# Nanobody mutations against a DUF6197 family protein

The target is a DUF6197 family protein from Mycolicibacterium phlei.

Target sequence: MTMQIPSALQVLEAASEILSDPARWHQGNYYSDDGEAYCSIGAIKKACRDMGCPAYWRTHADDLLREVLMEMYPDLDVPDVDHVSIAAWNDAPERLHEEVVAVFEKARALAAERGM

Starting nanobody: QVQLVESGGGLVQAGGSLRLSCAASGRTFDVDAMGWFRQAQGKEREFVATIRFSRGRTYYTNSVKGRFTISRDDATNTVYLQMNSLKPEDTAIYYCAAREDADNGDYDDEGKYNYWGQGTQVTVSS

A model of the two together, with the target as the first chain:
């Protein structure tokens, strides 16, 4: 199969759908031990793999999520998107599933606004 | 499941240059960063440089900044370390390493790297 690079919006939409069920949201590794739940970056990787694009960084979906995290969580106090850890944010003990849903909604809106 | 093969080591005079290559094969789709560590005889293995695949950001230990350049050829899954202005203290076995999770930083922590090559000797004569 010839690989096509999906848009950031397509990836973020698929990842949002995966994470919409709190039972499919995971803290810790990219994937739960039984392979049925995903952390926020794991869901992006899963969505890209499902679309035939295992090189998820080519979609820039993760970069848009990092931008949203910088805006919504100024306490991260990072100098730029390259220093945002999606995994560390996801795994914070105070992190709520509704926060994960909210950041993906905003990332999807950003992707749509930019035509990505 | 990821194999790393280093090449390009050898003997070089102080002030000279070498280019190391590391080719990755196998299940490379989960590899998020690749880098280099080195171990001189009688010393602990130390971080040299890493390139993060997302955005292509590079990280170096202070002693090599301005002399070494890490780069990647995405088409061939190959990472390079261009080493210029080599000094005798750069003499070491250089190891290629790859990690699945580059999102958590700590690029100088060898425990974060999942896959390792066999190493290539670099010897810098005075």
């Amino acid at each position: 199969m010839t690989m096509q690079i999906p848009s950031a919006l397509q990836v973020l939409e698929a990842a949002s759908e995966i994470l919409s069920d709190p039972a499919r949201w995971h803290q810790g590794n990219y994937y739960s031990d039984d392979g049925e739940a995903y952390c926020s970056i794991g869901a992006i990787k899963k969505a890209c793999r499902d679309m035939g694009c295992p090189a998820y960084w080519r979609t820039h979906a993760d970069d848009l999520l990092r931008e949203v995290l910088m805006e919504m969580y100024p306490d991260l106090d990072v100098p730029d998107v390259d220093h945002v850890s999606i995994a560390a944010w996801n795994d914070a003990p105070e992190r709520l599933h509704e926060e994960v849903v909210a950041v993906f909604e905003k990332a999807r809106a950003l992707a749509a606004e930019r035509g990505m | 499941q990821v194999q790393l093969v280093e090449s390009g080591g050898g003997l070089v005079q102080a002030g000279g240059s070498l280019r190391l290559s590391c080719a990755a094969s196998g299940r490379t789709f989960d590899v998020d960063a690749m880098g280099w560590f080195r171990q001189a005889q009688g010393k602990e293995r130390e971080f040299v440089a890493t390139i993060r695949f997302s955005r292509g950001r590079t990280y170096y230990t202070n002693s090599v900044k301005g002399r070494f350049t890490i780069s990647r050829d995405d088409a061939t899954n190959t990472v390079y370390l261009q080493m210029n202005s080599l000094k005798p203290e750069d003499t070491a076995i250089y190891y290629c390493a790859a990690r699945e999770d580059a999102d958590n930083g700590d690029y100088d922590d060898e425990g974060k790297y999942n896959y390792w090559g066999q190493g290539t000797q670099v010897t810098v004569s005075s």

The target's site spans helices and loops, mixing aromatic residues (Y30, Y56, W57), basic ones (K45, R49, R58, R66) and acidic ones (D62, D63, D82, D91). Numbering is sequential along each chain, without an antibody scheme.

Every structure and outcome here is a model's prediction, and none is a laboratory measurement. Each candidate is made from, and compared with, the working design, meaning the best so far. Initially that is the starting nanobody, which the model cannot place confidently on the target.

## Candidate 1: N to R at position 104

With this CDR3 mutation, predicted binding is stronger. The nanobody now has a defined pose, in which R104 forms a salt bridge with target D91, hydrogen bonds to the backbone of target G28 and rests against target A87. Arginine's reach and positive charge probably supply what the short, neutral asparagine cannot. The mutation is kept.

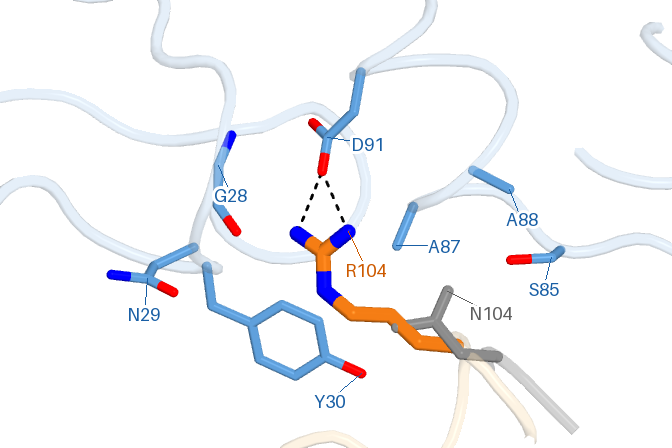
N to R at position 104 near target G28, A87 and D91, with the old side chain gray, the new one orange and target residues blue. Each close-up shows one of several predicted models, with close polar atoms joined by dashes; the text goes by what most predictions agree on, which may be fewer bonds.

## Candidate 2: R to N at position 55

Asparagine here makes the modelled interaction far weaker. In CDR2, R55 lies against target D63 and D82 and forms salt bridges with them. The mutant has no reliable pose, plausibly because a neutral amide cannot complement this acidic patch. R55 stays.

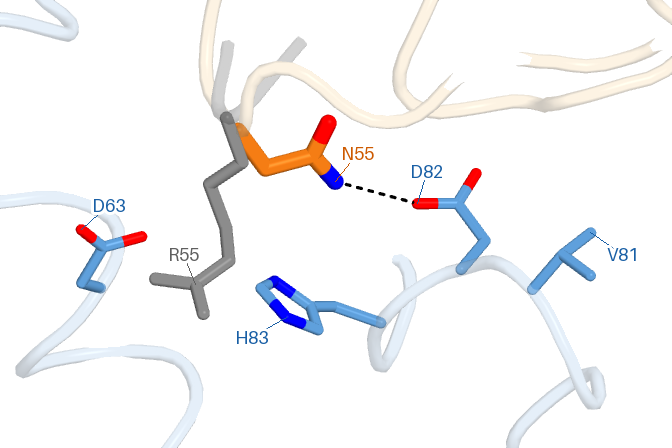
R to N at position 55, with target D63, D82 and H83.

## Candidate 3: G to P at position 105

By the model, the proline variant is more likely to bind. Neither residue touches the target steadily at this stage, and binder D103 loses a hydrogen bond to target S85, so the contacts do not explain the gain. Proline may stiffen CDR3 in a useful shape. It joins the working design.

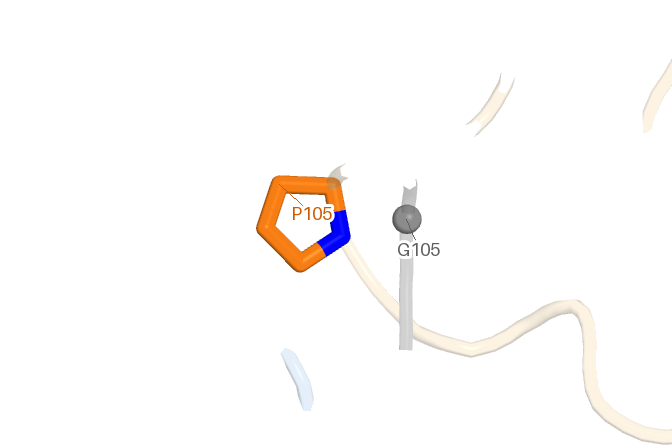
G to P at position 105, with no target residue near enough to draw.

## Candidate 4: D to E at position 32, R to Y at 57, R to F at 104

Predicted binding falls sharply, and the mutations are discarded. Each original residue makes a salt bridge: D32 in CDR1 with target K45, R57 in CDR2 with target D82, and R104 with target D91. Afterwards the model finds no dependable placement. Putting uncharged rings opposite acids is a likely cause, though no mutation is isolated.

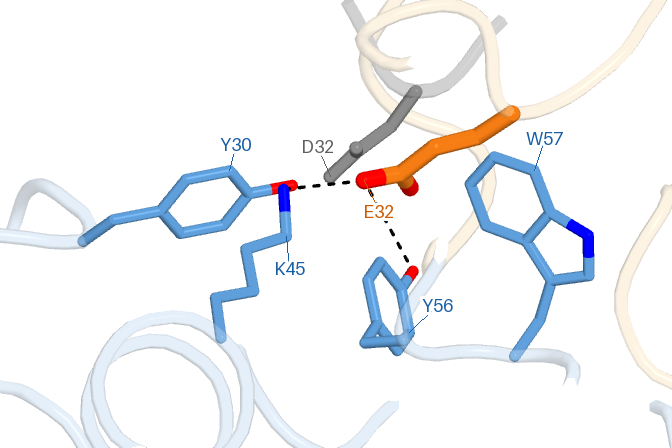
D to E at position 32, with target Y30, K45, Y56 and W57.

## Candidate 5: S to Y at position 54, Y to K at 59, A to S at 102

This combination is far less likely to bind, by the model, and is dropped. Beforehand, S54 in CDR2 hydrogen bonds to target D62, Y59 has no lasting contact, and A102 in CDR3 grazes target Y30. The mutant's pose is uncertain. Tyrosine may be too bulky for the serine's place, but the other mutations could contribute.

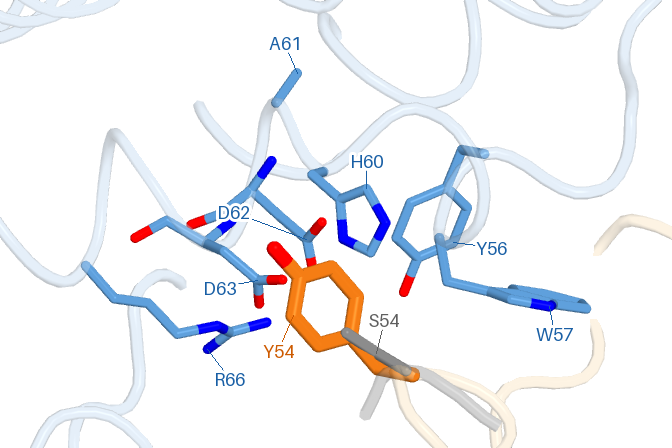
S to Y at position 54, laid onto the earlier pose, with target W57, D62 and R66.

## Candidate 6: V to T at position 31, A to G at 102, D to P at 108

Together these make the modelled interaction much stronger. The backbone of G102 hydrogen bonds to target Y30, which alanine only brushes. T31 in CDR1 skims target W57 just as valine does, and position 108 in CDR3 has no steady contact either way.

Elsewhere, binder F29 leaves target R49 to settle against M3, A55 and W57. Binder D32 loses its salt bridge to target K45, and binder D103 its packing against target I86. Removing a methyl group may let CDR3 approach more closely, and F29 may gain a better nonpolar seat, but credit belongs to the set. All three mutations are carried forward.

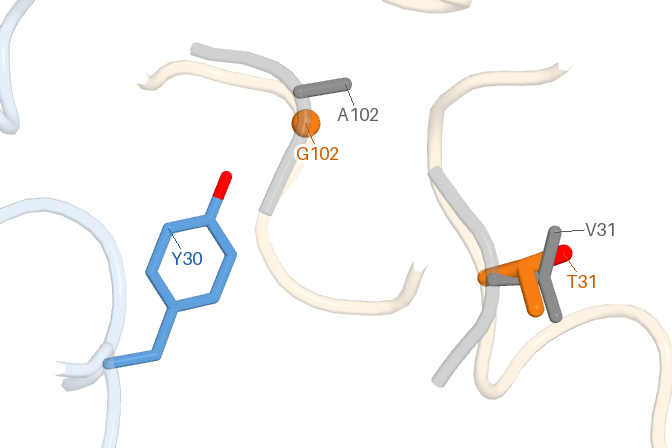
A to G at position 102 and V to T at position 31, with target Y30.

## Candidate 7: R to P at position 104

Proline here greatly weakens predicted binding and leaves no convincing pose. It cannot reproduce arginine's salt bridge to target D91 or hydrogen bond to target G28, and it may also distort the loop. R104 remains.

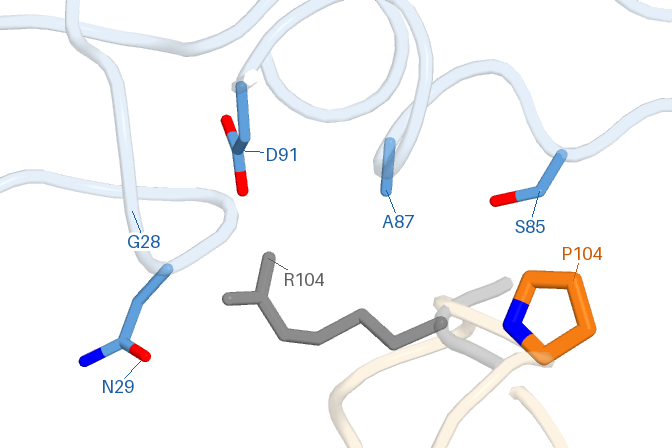
R to P at position 104, overlaid on the earlier pose, with target G28, A87 and D91.

## Candidate 8: R to N at position 55, R to H at 57, D to W at 101

The modelled interaction gets far weaker, so none is kept. In the working design, R55 pairs with target D63 and D82, R57 lies along target D82 and H83 and hydrogen bonds to the latter, and D101 in CDR3 sits against target Y30. The mutant cannot be placed reliably. Candidate 2 suggests that losing R55 could suffice, leaving the other effects unknown.

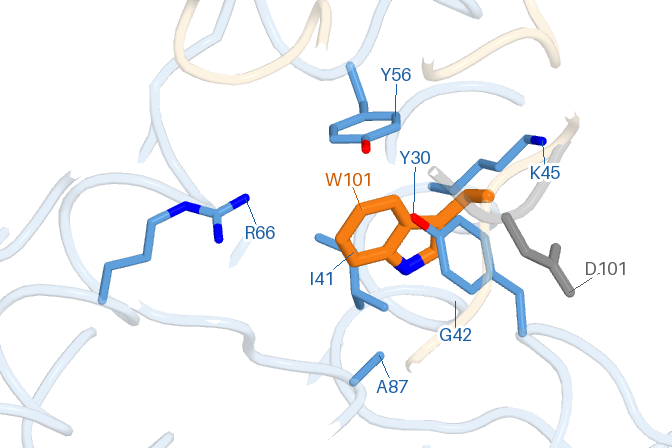
D to W at position 101, laid onto the earlier pose, with target Y30, K45 and Y56.

## Candidate 9: D to Q at position 32, F to Y at 53, P to L at 105

Predicted binding is much weaker, and the set is rejected. Q32 still touches target Y56 and W57, but lacks aspartate's hydrogen bonds to target Y30 and Y56 and its packing against Y30. Y53 in CDR2 meets target W57 as phenylalanine does. P105 by now rests on target A88, whereas L105 contacts target H83.

New contacts, including a hydrogen bond from binder S54 to target D63, come with losses: binder F29, D30 and R52 give up contacts with target R58, K45 and D82, respectively. The cost may lie in this wider rearrangement.

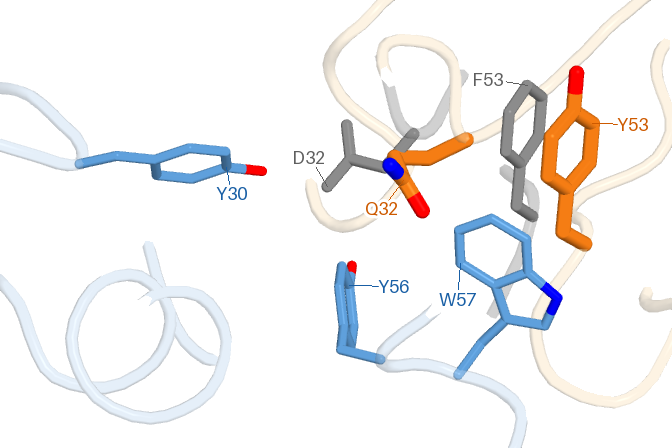
D to Q at position 32 and F to Y at position 53, with target Y30, Y56 and W57.

## Candidate 10: F to L at position 53

Leucine makes the nanobody far less likely to bind, by the model. It still contacts target W57, but CDR1 changes: F29 leaves target R58, D30 loses its backbone hydrogen bond to target K45, and D32 stops packing against target Y30. A restored salt bridge from D32 to target K45 and a hydrogen bond from D101 to target Y30 do not compensate. Phenylalanine's particular shape may seat the neighboring loop better, and it is retained.

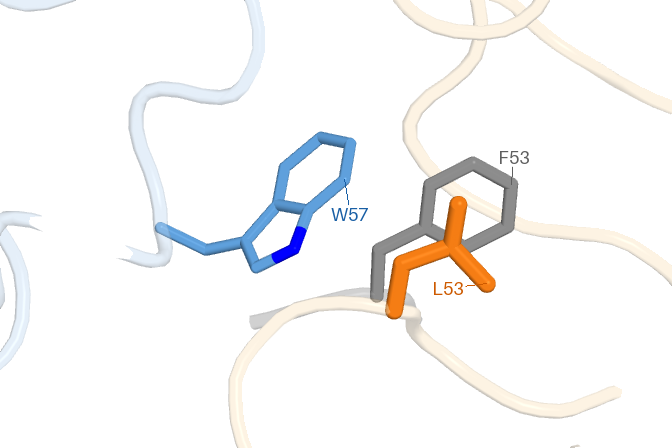
F to L at position 53, with target W57.

## Candidate 11: D to A at position 30, F to N at 53, R to G at 104

A large drop in predicted binding follows, with no trustworthy pose. The mutations remove the side chains that link D30 to target R49, F53 to target W57, and R104 to target G28 and D91. Lost charge pairing and lost aromatic packing could both matter. The working design is unchanged.

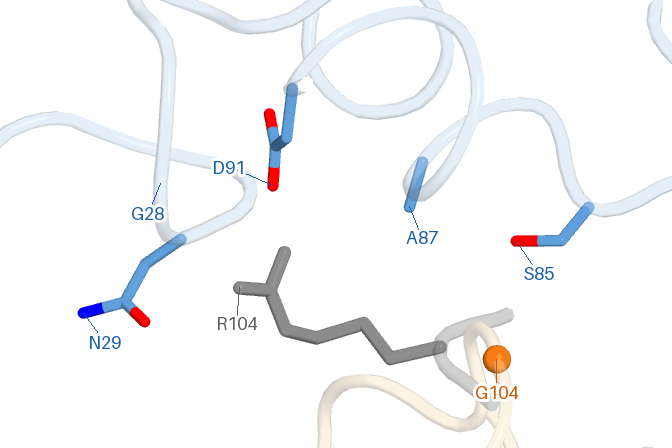
R to G at position 104, overlaid on the earlier pose, with target G28, A87 and D91.

## Candidate 12: G to L at position 102

With leucine, the modelled interaction is far weaker. Packing against target Y30 replaces glycine's backbone hydrogen bond. Binder D30 picks up target Y31, while binder F29 abandons target M3, A55 and W57 for R49, reversing its move in candidate 6. Bulk here seems to shift the nanobody's seating, so glycine stays.

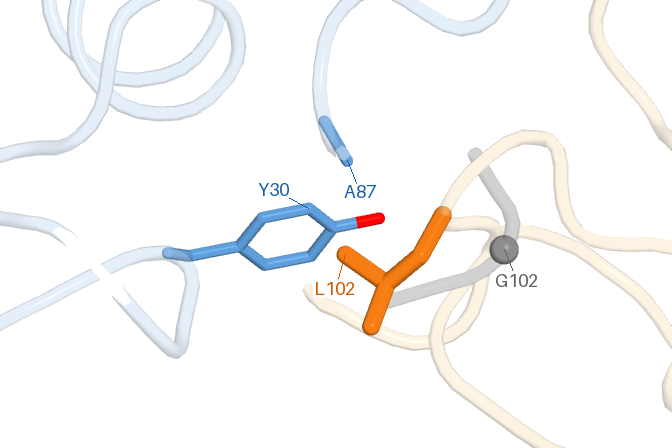
G to L at position 102, with target Y30 and A87.

## Candidate 13: R to Q at position 52, D to I at 101, D to T at 103

The model rates binding as much less likely, and the set is dropped. R52 in CDR2 hydrogen bonds to the backbone of target D82 and V84, despite the like charge of target R66 nearby. D101 touches target Y30, and D103 in CDR3 forms a salt bridge with target R66. The mutant has no settled pose, so any relief of repulsion is apparently outweighed.

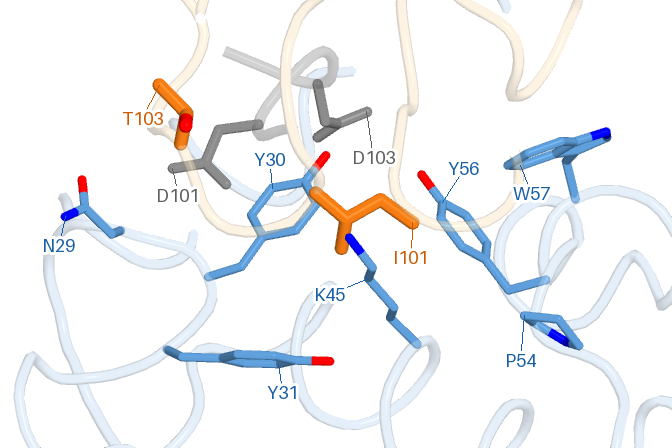
D to T at position 103 and D to I at position 101, laid onto the earlier pose, with target N29, Y30, K45 and Y56.

## Candidate 14: D to M at position 103

This mutation alone weakens predicted binding greatly. Besides pairing with target R66, D103 hydrogen bonds to the backbone of target I86 and A87, bonds through its own backbone to target Y30 and S85, and nestles among Y30, S85 and A87. With methionine, the pose becomes unreliable. A compact carboxylate probably suits this polar niche far better than a long, nonpolar chain. D103 is retained.

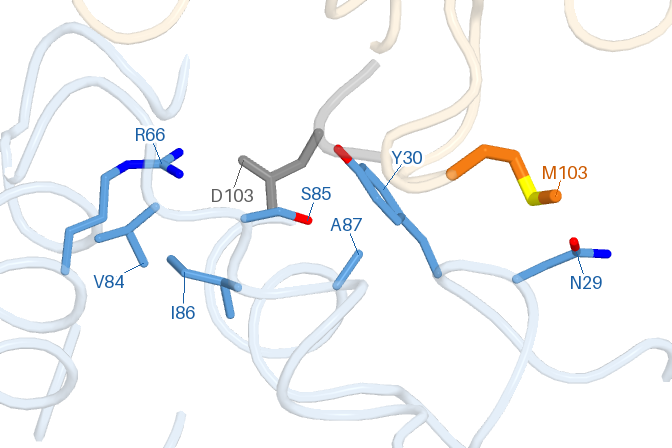
D to M at position 103, overlaid on the earlier pose, with target Y30, R66, S85, I86 and A87.

## Candidate 15: D to S at position 30, T to I at 31, D to Y at 101

The modelled interaction becomes much weaker, and these mutations are left out. Originally, D30 forms a salt bridge with target R49 and a backbone hydrogen bond with target K45, T31 lightly touches target W57, and D101 lies against target Y30. No clear placement survives. Removing acids near the target's basic residues may be responsible, as may the added bulk.

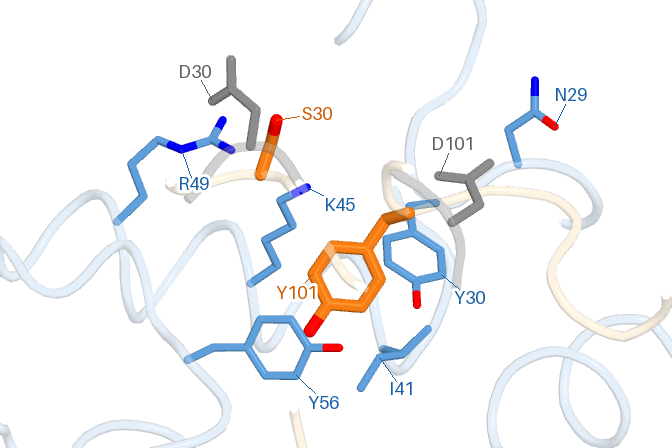
D to Y at position 101 and D to S at position 30, laid onto the earlier pose, with target Y30, K45 and R49.

## Final design

Candidate 6 is the best overall, with a confidently modelled interface and far stronger predicted binding than the start. It carries T31, G102, R104, P105 and P108.

Final sequence: QVQLVESGGGLVQAGGSLRLSCAASGRTFDTDAMGWFRQAQGKEREFVATIRFSRGRTYYTNSVKGRFTISRDDATNTVYLQMNSLKPEDTAIYYCAAREDGDRPDYPDEGKYNYWGQGTQVTVSS

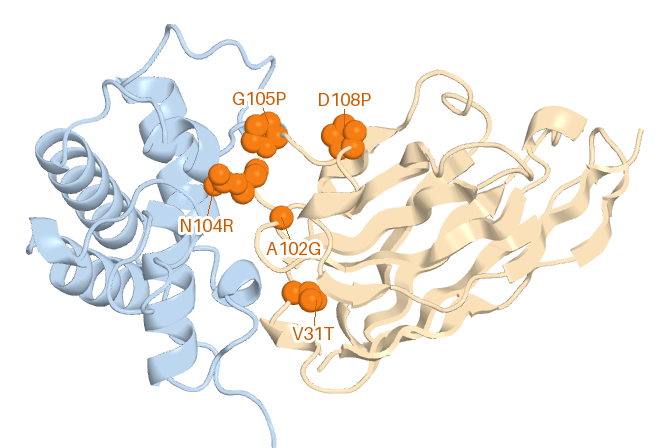
The final complex, with the target pale blue, the binder pale orange and side chains that differ from the start as orange spheres.

## What this target wants from a binder

The predictions favor matched charges around an aromatic patch. Single mutations support arginine at binder position 55 for target D63 and D82, arginine at 104 for target D91, and aspartate at 103 for target R66 and the nearby backbone. They also favor phenylalanine at 53 against target W57, glycine at 102 beside target Y30, and proline at 105, perhaps for loop shape.

Binder F29, D30, D32, R52, S54, R57 and D101 also carry the modelled interface, as does framework D74, which pairs with target R58. None is tested alone, so their requirements are less certain.

The predictions argue against neutralizing positions 55, 103 or 104, adding bulk at 102, or treating leucine as a substitute for phenylalanine at 53.